# Side-chain changes in a minibinder against a bacterial DUF5678 protein

The site on this bacterial DUF5678 domain-containing protein posed a problem of mixed chemistry. Its strands and loops placed methionine and other nonpolar side chains beside lysines and arginines, so a binder had to cover a greasy surface while accommodating the charges around it.

Target sequence: MNPAIMRKFDDKKFMWDGKIYETEQEAKEVIQGYKTKNFETGMVEEEGKYLLYTRRVVTEVVVEGPPPV

Starting binder sequence: HPPLTDAEIVARMQELLDYYEEVENGYKKYKKRDKKKAKRIKKYQDKVARIMLAAAKSGEALSLKELNLAKSYLLEARKIVNN

Backbone model:
């Protein structure tokens, strides 16, 4: 298996995390970890295994008070 | 001399991936037409891939030094693509 280093998801460029996951459940658990680190993720299945692609995003500023109506 | 903000790091990474895509397209163009040129392009791509994957596996963003080094490799590859 020779995974691509970069893939596009929703017209955004994502980078392979360099790991190959044996099950979808394993990959989904790792996705949750990326979300806490301000990464967007994409998952691809290849040859019965799973690949994760990540894109770091900027943390949004927390707005105090009620949202605008 | 201030350190890069998160927004600046993210922007630099996206710029890097834009260059990477341009070089990748150039590699595909020459892969069938000029194997020696394609091989030269691929050497720079592999150097960049190692930098990018090392950062990805550590779970950390690319440092400024890593961003600058990867960009320098991609600019060299782009010269080959455009020549």
């Amino acid at each position: 298996m020779n995974p691509a280093i970069m893939r596009k998801f929703d017209d955004k460029k994502f980078m392979w995390d360099g790991k190959i996951y044996e099950t979808e459940q394993e990959a989904k658990e790792v996705i949750q970890g990326y979300k806490t680190k301000n990464f967007e993720t994409g998952m691809v299945e290849e040859e019965g295994k799973y690949l994760l692609y990540t894109r770091r995003v900027v943390t949004e500023v927390v707005v105090e008070g009620p949202p605008p109506v | 001399h201030p350190p890069l903000t998160d927004a600046e790091i993210v922007a630099r990474m996206q710029e890097l991936l834009d260059y990477y895509e341009e070089v990748e397209n150039g590699y595909k163009k020459y892969k069938k037409r000029d194997k020696k040129k394609a091989k030269r392009i691929k050497k720079y791509q592999d150097k960049v891939a190692r930098i990018m994957l090392a950062a990805a596996k550590s779970g950390e963003a690319l440092s400024l030094k890593e961003l600058n080094l990867a960009k320098s490799y991609l600019l060299e590859a782009r010269k080959i693509v455009n020549n």

The 83-residue binder had three helices. Helix 1 ran from target Arg56, Val57 and Val58, past Met15, to Met6, Lys8 and Lys13, while helix 2 met target Ile5 and the stretch from Met15 to Gly18. All structures and binding effects described here were inferred by computation, and none was observed experimentally. Each variant was made from, and compared with, the best design so far, called the working design.

1. The first variant combined p.Leu17Asp, p.Asp18Ala, p.Tyr20Ile and p.Ala61Ser. Binder Leu17 had rested against target Met6 and Lys13, Asp18 had paired with that lysine, Tyr20 had covered target Ile5 and Met6, and Ala61 had grazed target Arg56. Predicted binding was greatly reduced, and no reliable complex was modelled. Placing a carboxylate against methionine while removing a salt bridge and an aromatic ring offered several possible causes, which could not be separated.

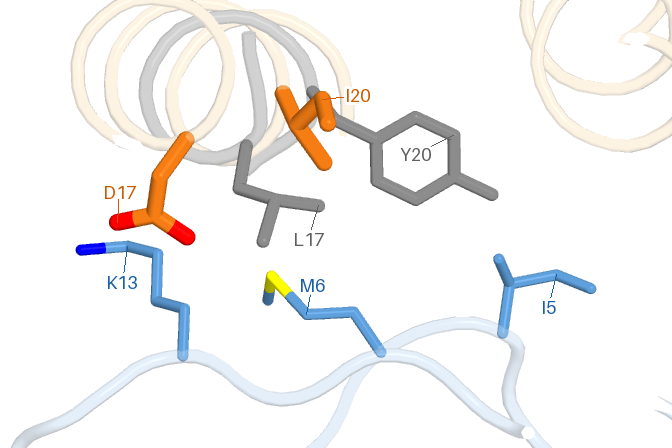
Binder changes p.Leu17Asp and p.Tyr20Ile, with old side chains in gray, new ones in orange, and target Ile5, Met6 and Lys13 in blue. The close-ups each come from a single predicted structure, whose polar contacts are dashed; the text counts only contacts that most of the models share.

2. The changes p.Leu17His, p.Glu21Asp, p.Met52Val and p.Lys57Ser were made together. Binder Leu17 and Glu21 had both touched target Met6 and Lys13, with Glu21 forming salt bridges to target Lys8 and Lys13. On helix 2, Met52 and Lys57 had met target Met15 and Gly18, respectively. This variant was expected to be a much weaker binder, and its position on the target was uncertain. Three shortened side chains and a polar replacement for leucine may have removed too much contact surface.

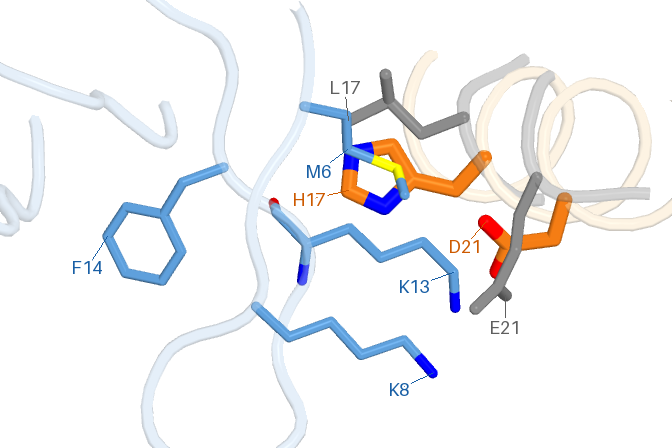
The changes p.Leu17His and p.Glu21Asp beside target Met6, Lys8, Lys13 and Phe14.

3. The single change p.Val10Gln replaced a helix 1 valine that had lain against target Arg56, Val57 and Val58. It was computed to be favorable and entered the working design. Gln10 kept the contacts with target Arg56 and Val58. Elsewhere, binder Gln14 gained hydrogen bonds to target Arg55 and the backbone of target Lys13, and binder Ile9 reached target Arg56, although binder Met13 left target Met15. Removing the branched valine may have let the helix settle into a better position for hydrogen bonding.

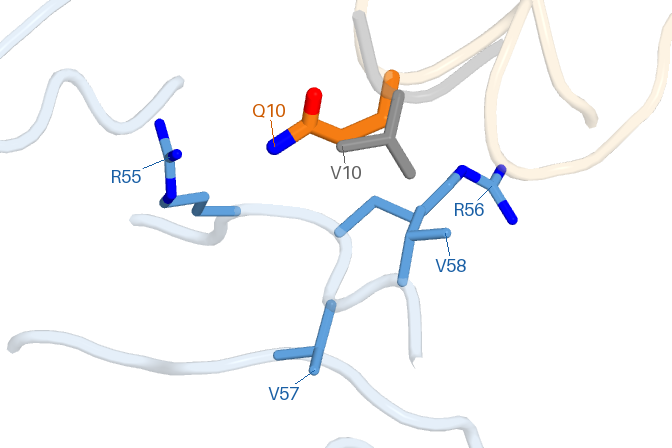
The change p.Val10Gln with target Arg55, Arg56, Val57 and Val58.

4. In helix 2, p.Arg40Lys altered a residue with no lasting contact with the target. Predicted binding was essentially unchanged, and Arg40 was retained. The lysine also stayed clear of the interface, where a swap that preserved charge would presumably have little influence.

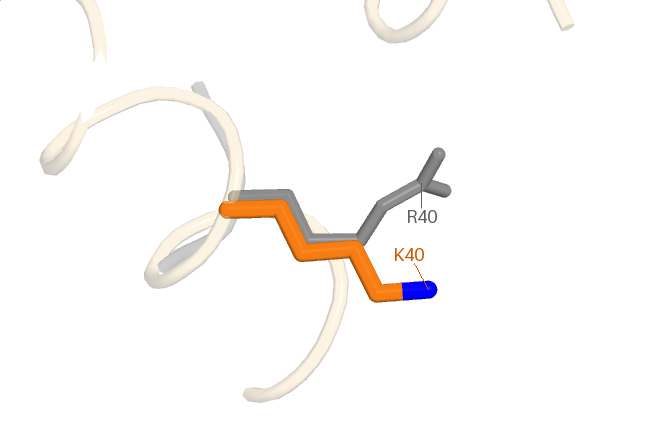
The change p.Arg40Lys, with no target residue near enough to be drawn.

5. The next variant carried p.Gln10Ser, p.Glu21Asp, p.Gln45Met and p.Arg78Lys. Binder Gln10 had touched target Arg56 and Val58, and Glu21 had bridged target Lys8 and Lys13 while lying against Met6. Binder Gln45 and Arg78 had no steady partners. The combination was predicted to be deleterious and was set aside. Ser10 only brushed its neighbors, and Asp21 kept the salt bridge to target Lys8 but lost the one to Lys13. Binder Gln14 also lost its hydrogen bond to target Arg55, and Ile9 its contact with target Arg56. Shorter reach at binder positions 10 and 21 probably outweighed some packing gained elsewhere.

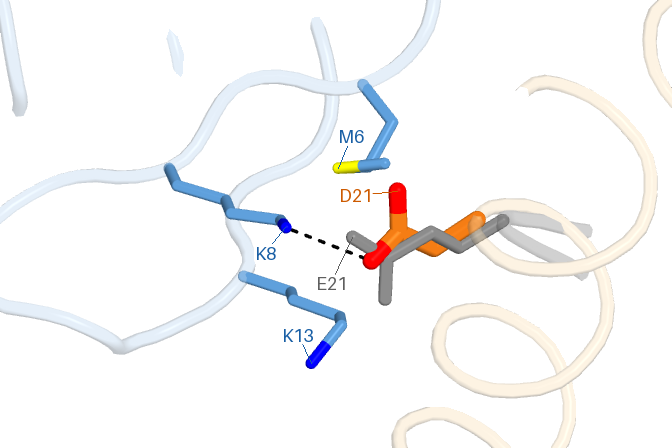
The change p.Glu21Asp near target Met6, Lys8 and Lys13.

6. Among the residues replaced by p.Ile9Lys, p.Gly26Ser, p.Glu66Asp and p.Tyr73Phe, only Ile9 had consistently touched the target, at Arg56. Predicted binding was improved, and all four changes were carried forward. Lys9 still lay against that arginine, despite their like charges. Binder Gln10 gained a hydrogen bond to the backbone of target Arg56, and binder Met13 and Leu17 closed onto target Met15, while Glu21 lost its packing against target Lys13. Replacing a helical glycine might have steadied the fold, but no single change could be credited.

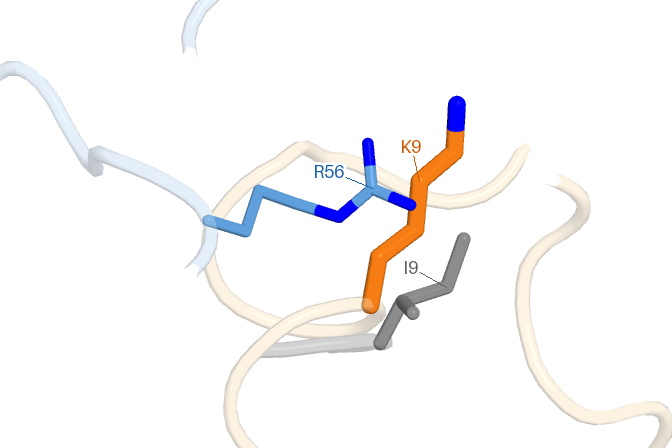
The change p.Ile9Lys next to target Arg56.

7. With p.Leu17Tyr, an aromatic ring replaced the leucine seated among target Met6, Lys13 and Met15. The change was computed to be strongly unfavorable. Tyr17 touched the same residues, but binder Gln10 and Gln14 lost their hydrogen bonds to the target backbone, and Gln10 no longer lay against target Arg56. New contacts from binder Asp6 and Ala49 did not compensate. The larger ring probably displaced helix 1, which suggested that this position was sensitive to size and shape.

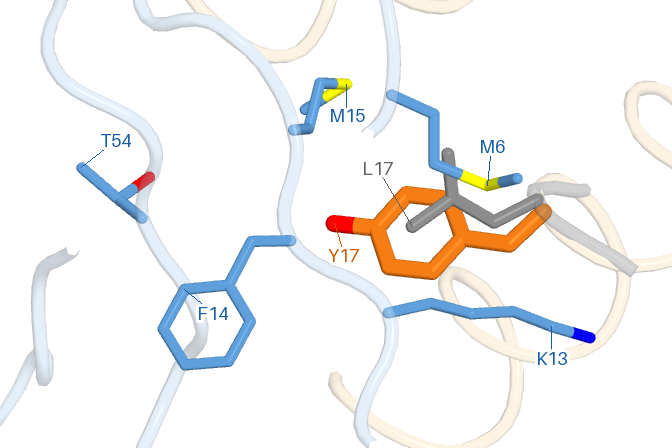
The change p.Leu17Tyr among target Met6, Lys13, Phe14, Met15 and Thr54.

8. Another variant grouped p.Asp6Lys, p.Lys9Asn, p.Asp18Leu and p.Tyr20Ile. Binder Asp6 had skimmed target Asn38 and Arg56 through Val58, and Lys9 had lain against target Arg56. Binder Asp18 had paired with target Lys13, and Tyr20 had touched target Ile5. Predicted binding was sharply reduced, and no dependable binding arrangement emerged. Removing two acids near basic target residues was a plausible cause. As in variant 1, however, loss of Asp18 coincided with p.Tyr20Ile, leaving their separate roles unresolved.

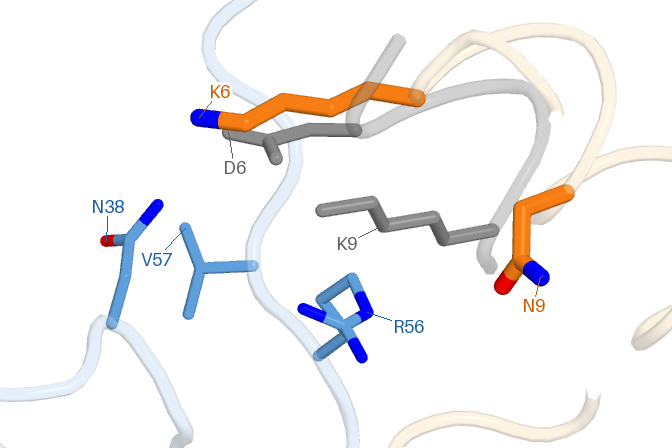
The changes p.Asp6Lys and p.Lys9Asn with target Asn38, Arg56 and Val57.

9. The change p.Met13Glu put an acid in place of a binder methionine that had contacted target Met15. This variant was expected to be a stronger binder and became the working design. Glu13 instead lay along target Arg56 and formed a salt bridge with it, while binder Leu17 added a contact with target Phe14. The charge pair was apparently worth more than the methionine contact, perhaps because binder Leu17 and Met52 still covered target Met15.

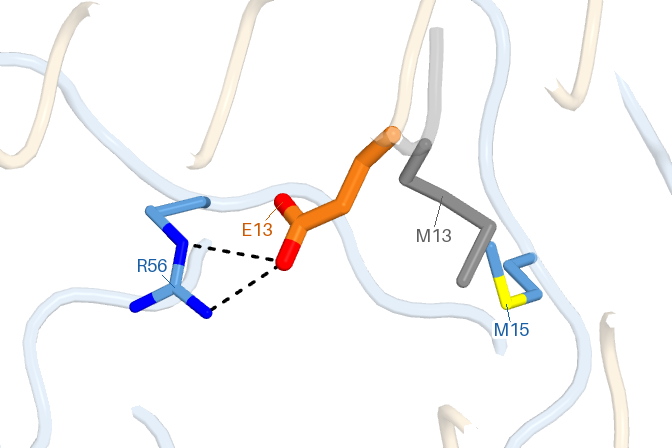
The change p.Met13Glu with target Met15 and Arg56.

10. In the loop before helix 1, p.Thr5Ser replaced a threonine that had no regular partner on the target. It was predicted to be roughly neutral and was not adopted. Serine found no partner either, so the missing methyl group seemed to matter little.

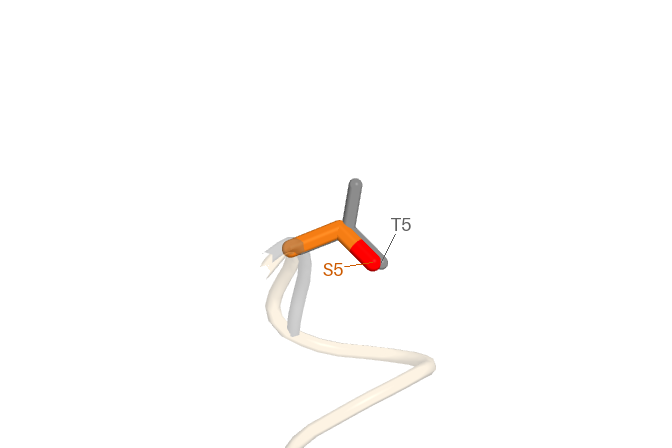
The change p.Thr5Ser, with no target residue within drawing range.

11. The change p.Met52Leu altered a helix 2 residue that had rested on target Ile5 and Met15. Predicted binding stayed about the same, and Met52 remained. Leucine preserved both contacts, and binder Glu13 and Ala56 also came against target Met15. The position appeared to accept either of these similarly sized nonpolar side chains.

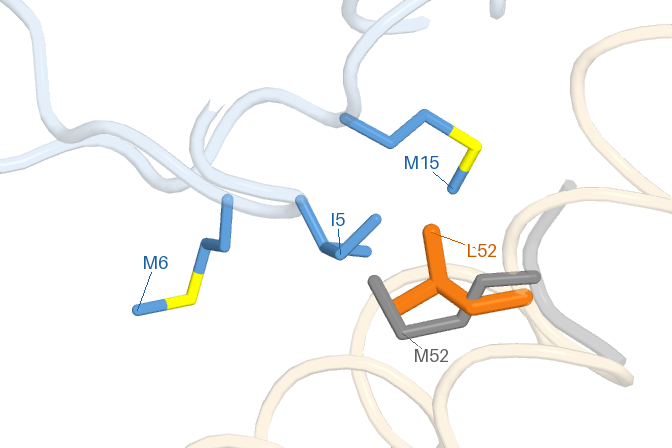
The change p.Met52Leu beside target Ile5, Met6 and Met15.

12. The changes p.Asp6Ala, p.Glu13Lys, p.Leu17Arg and p.Glu21His all fell on helix 1. Asp6 had made glancing contacts around target Arg56, and Glu13 had paired with that arginine. Leu17 had sat among target Met6, Lys13, Phe14 and Met15, and Glu21 had bridged target Lys8 and Lys13. The set was predicted to be highly deleterious, and the binder could not be placed with confidence. Removing three acids and adding two bases probably caused repulsion from the basic site, compounded by loss of the central leucine.

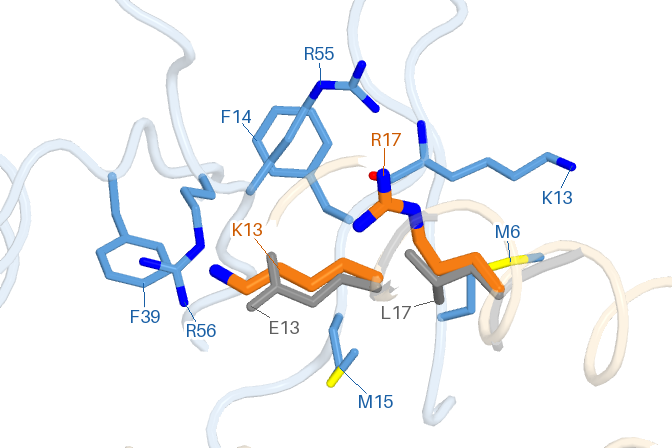
The changes p.Leu17Arg and p.Glu13Lys, with target residues including Met6, Lys13, Met15 and Arg56.

13. On helix 3, p.Asp66Glu restored the starting residue at a position without steady target contact. The reversion was computed to be about neutral, so Asp66 stayed. Glutamate likewise did not engage the target, which suggested that p.Glu66Asp had contributed little to variant 6.

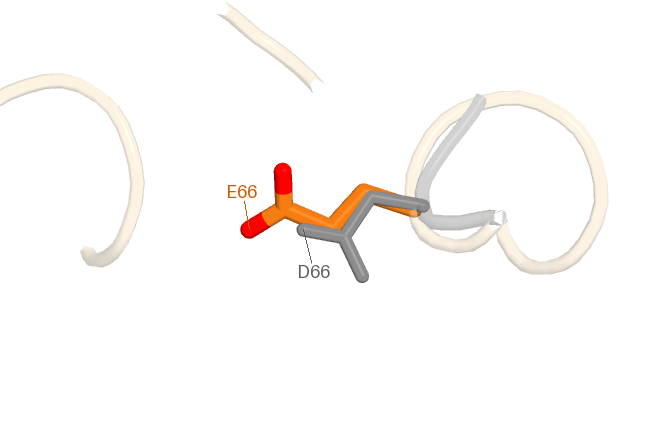
The change p.Asp66Glu, with no target residue close enough to appear.

14. The change p.Glu13Pro replaced the glutamate that had lain along target Arg56 and formed a salt bridge with it. A far weaker binder was expected. Pro13 made only a faint contact with target Met15. Besides lacking the charge, proline cannot donate a backbone hydrogen bond, so it may also have distorted helix 1 within the binding face.

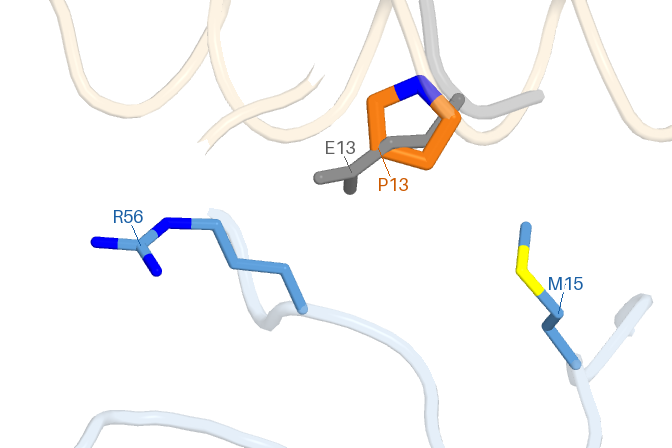
The change p.Glu13Pro near target Met15 and Arg56.

15. Binder Leu16, replaced in p.Leu16Lys, had only grazed target Met15. Predicted binding was greatly reduced, and the modelled complex had no well-defined arrangement. The slight original contact did not explain so large an effect. The leucine may have supported the binder's own core, or the new charge may have been poorly tolerated near target Met15 and Arg56.

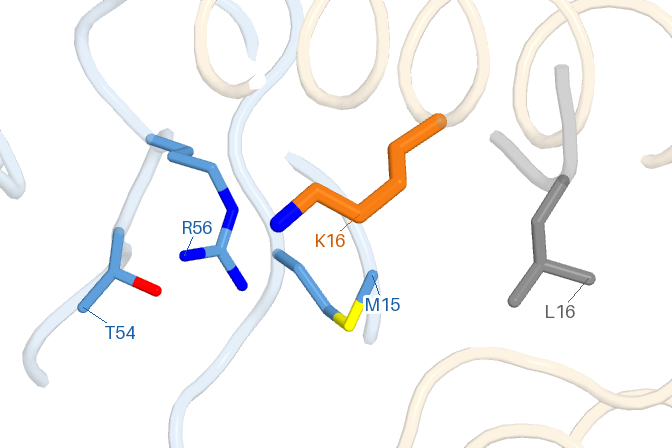
The change p.Leu16Lys with target Met15, Thr54 and Arg56.

16. This variant combined p.Ala7Lys, p.Gln10Ala, p.Ser26Ala and p.Lys29Phe. Binder Ala7 had lightly touched target Val58, and Gln10 had contacted target Val58 and Arg56, hydrogen bonding to the latter's backbone. Binder Ser26 and Lys29 had lain outside the interface. Predicted binding was nearly unchanged, and the working design was kept. Lys7 lay against target Val58, while Ala10 still touched target Arg56 without the hydrogen bond. Binder Glu21 gained packing against target Lys13, and Glu13 lost packing against target Arg56. Either gains offset losses or the Gln10 hydrogen bond was dispensable.

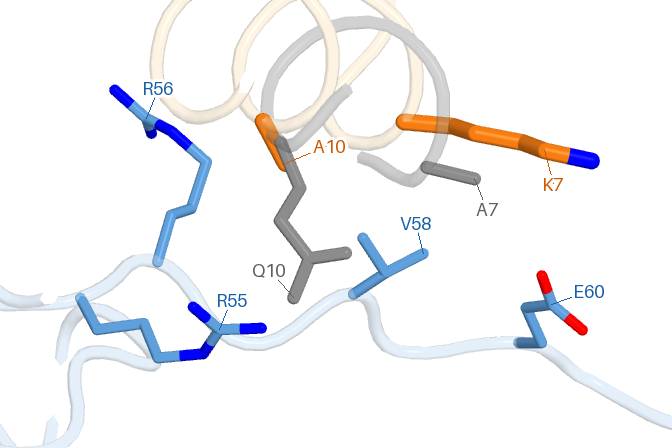
The changes p.Gln10Ala and p.Ala7Lys with target Arg55, Arg56, Val58 and Glu60.

17. In helix 2, p.Ala56Gln lengthened a residue that had rested against target Asp17. The change was predicted to be approximately neutral and was not retained. Gln56 kept that contact, reached target Met15, and formed hydrogen bonds to the backbone of target Met15 and Trp16. Those bonds may only have repaid the cost of removing water from the amide and ordering a flexible side chain.

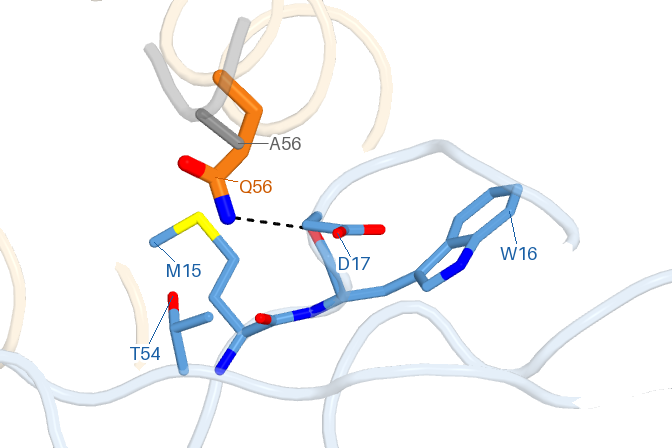
The change p.Ala56Gln beside target Met15, Trp16, Asp17 and Thr54.

18. The change p.Ala7Tyr introduced a ring where alanine had just reached target Val58. Binding was computed to be much the same, and Ala7 was kept. Tyr7 made fuller contact with the valine, but, as with Lys7 earlier, extra contact at this edge of the site appeared to offer little.

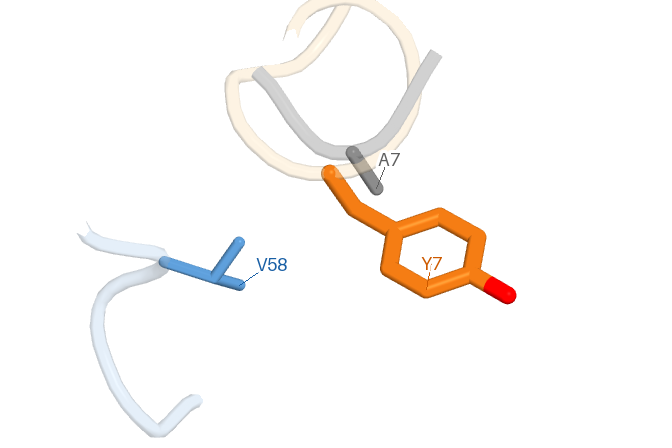
The change p.Ala7Tyr next to target Val58.

The best design overall was variant 9, which carried p.Ile9Lys, p.Val10Gln, p.Met13Glu, p.Gly26Ser, p.Glu66Asp and p.Tyr73Phe. It was expected to be a much stronger binder than the starting design, and its interface was modelled with confidence.

Final binder sequence: HPPLTDAEKQAREQELLDYYEEVENSYKKYKKRDKKKAKRIKKYQDKVARIMLAAAKSGEALSLKDLNLAKSFLLEARKIVNN

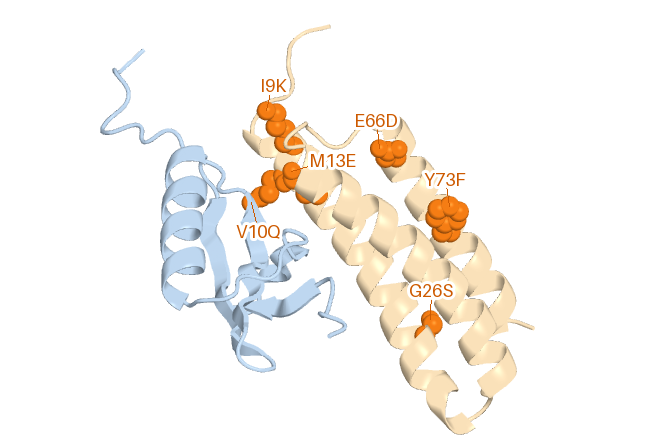
The whole final complex, with the target in pale blue, the binder in pale orange, and side chains that differ from the start as orange spheres.

For this target, the predictions favored a helical face with a nonpolar center flanked by acids. At the center, binder position 17 was best served by leucine, which fitted against target Met6, Lys13, Phe14 and Met15. Binder Tyr20, Ala49, Met52 and Leu53 extended the cover over target Ile5 and nearby nonpolar residues, with leucine about equally acceptable at position 52. Around this patch, the favored design paired binder Glu13 with target Arg56, Asp18 with target Lys13, and Glu21 with target Lys8 and Lys13. Of these acids, only Glu13 was tested on its own. Binder Gln10 and Gln14 supplied hydrogen bonds to the target backbone, and glutamine was preferred to valine at position 10, although alanine was tolerated in one combination.

The predictions argued against a bulky ring at binder position 17, proline at position 13 and lysine at position 16. Less directly, they disfavored combinations that made position 17 polar or charged, or that removed or shortened the acids facing the target's basic residues. Added contacts at binder positions 7 and 56, and single conservative changes away from the interface, brought no clear predicted benefit.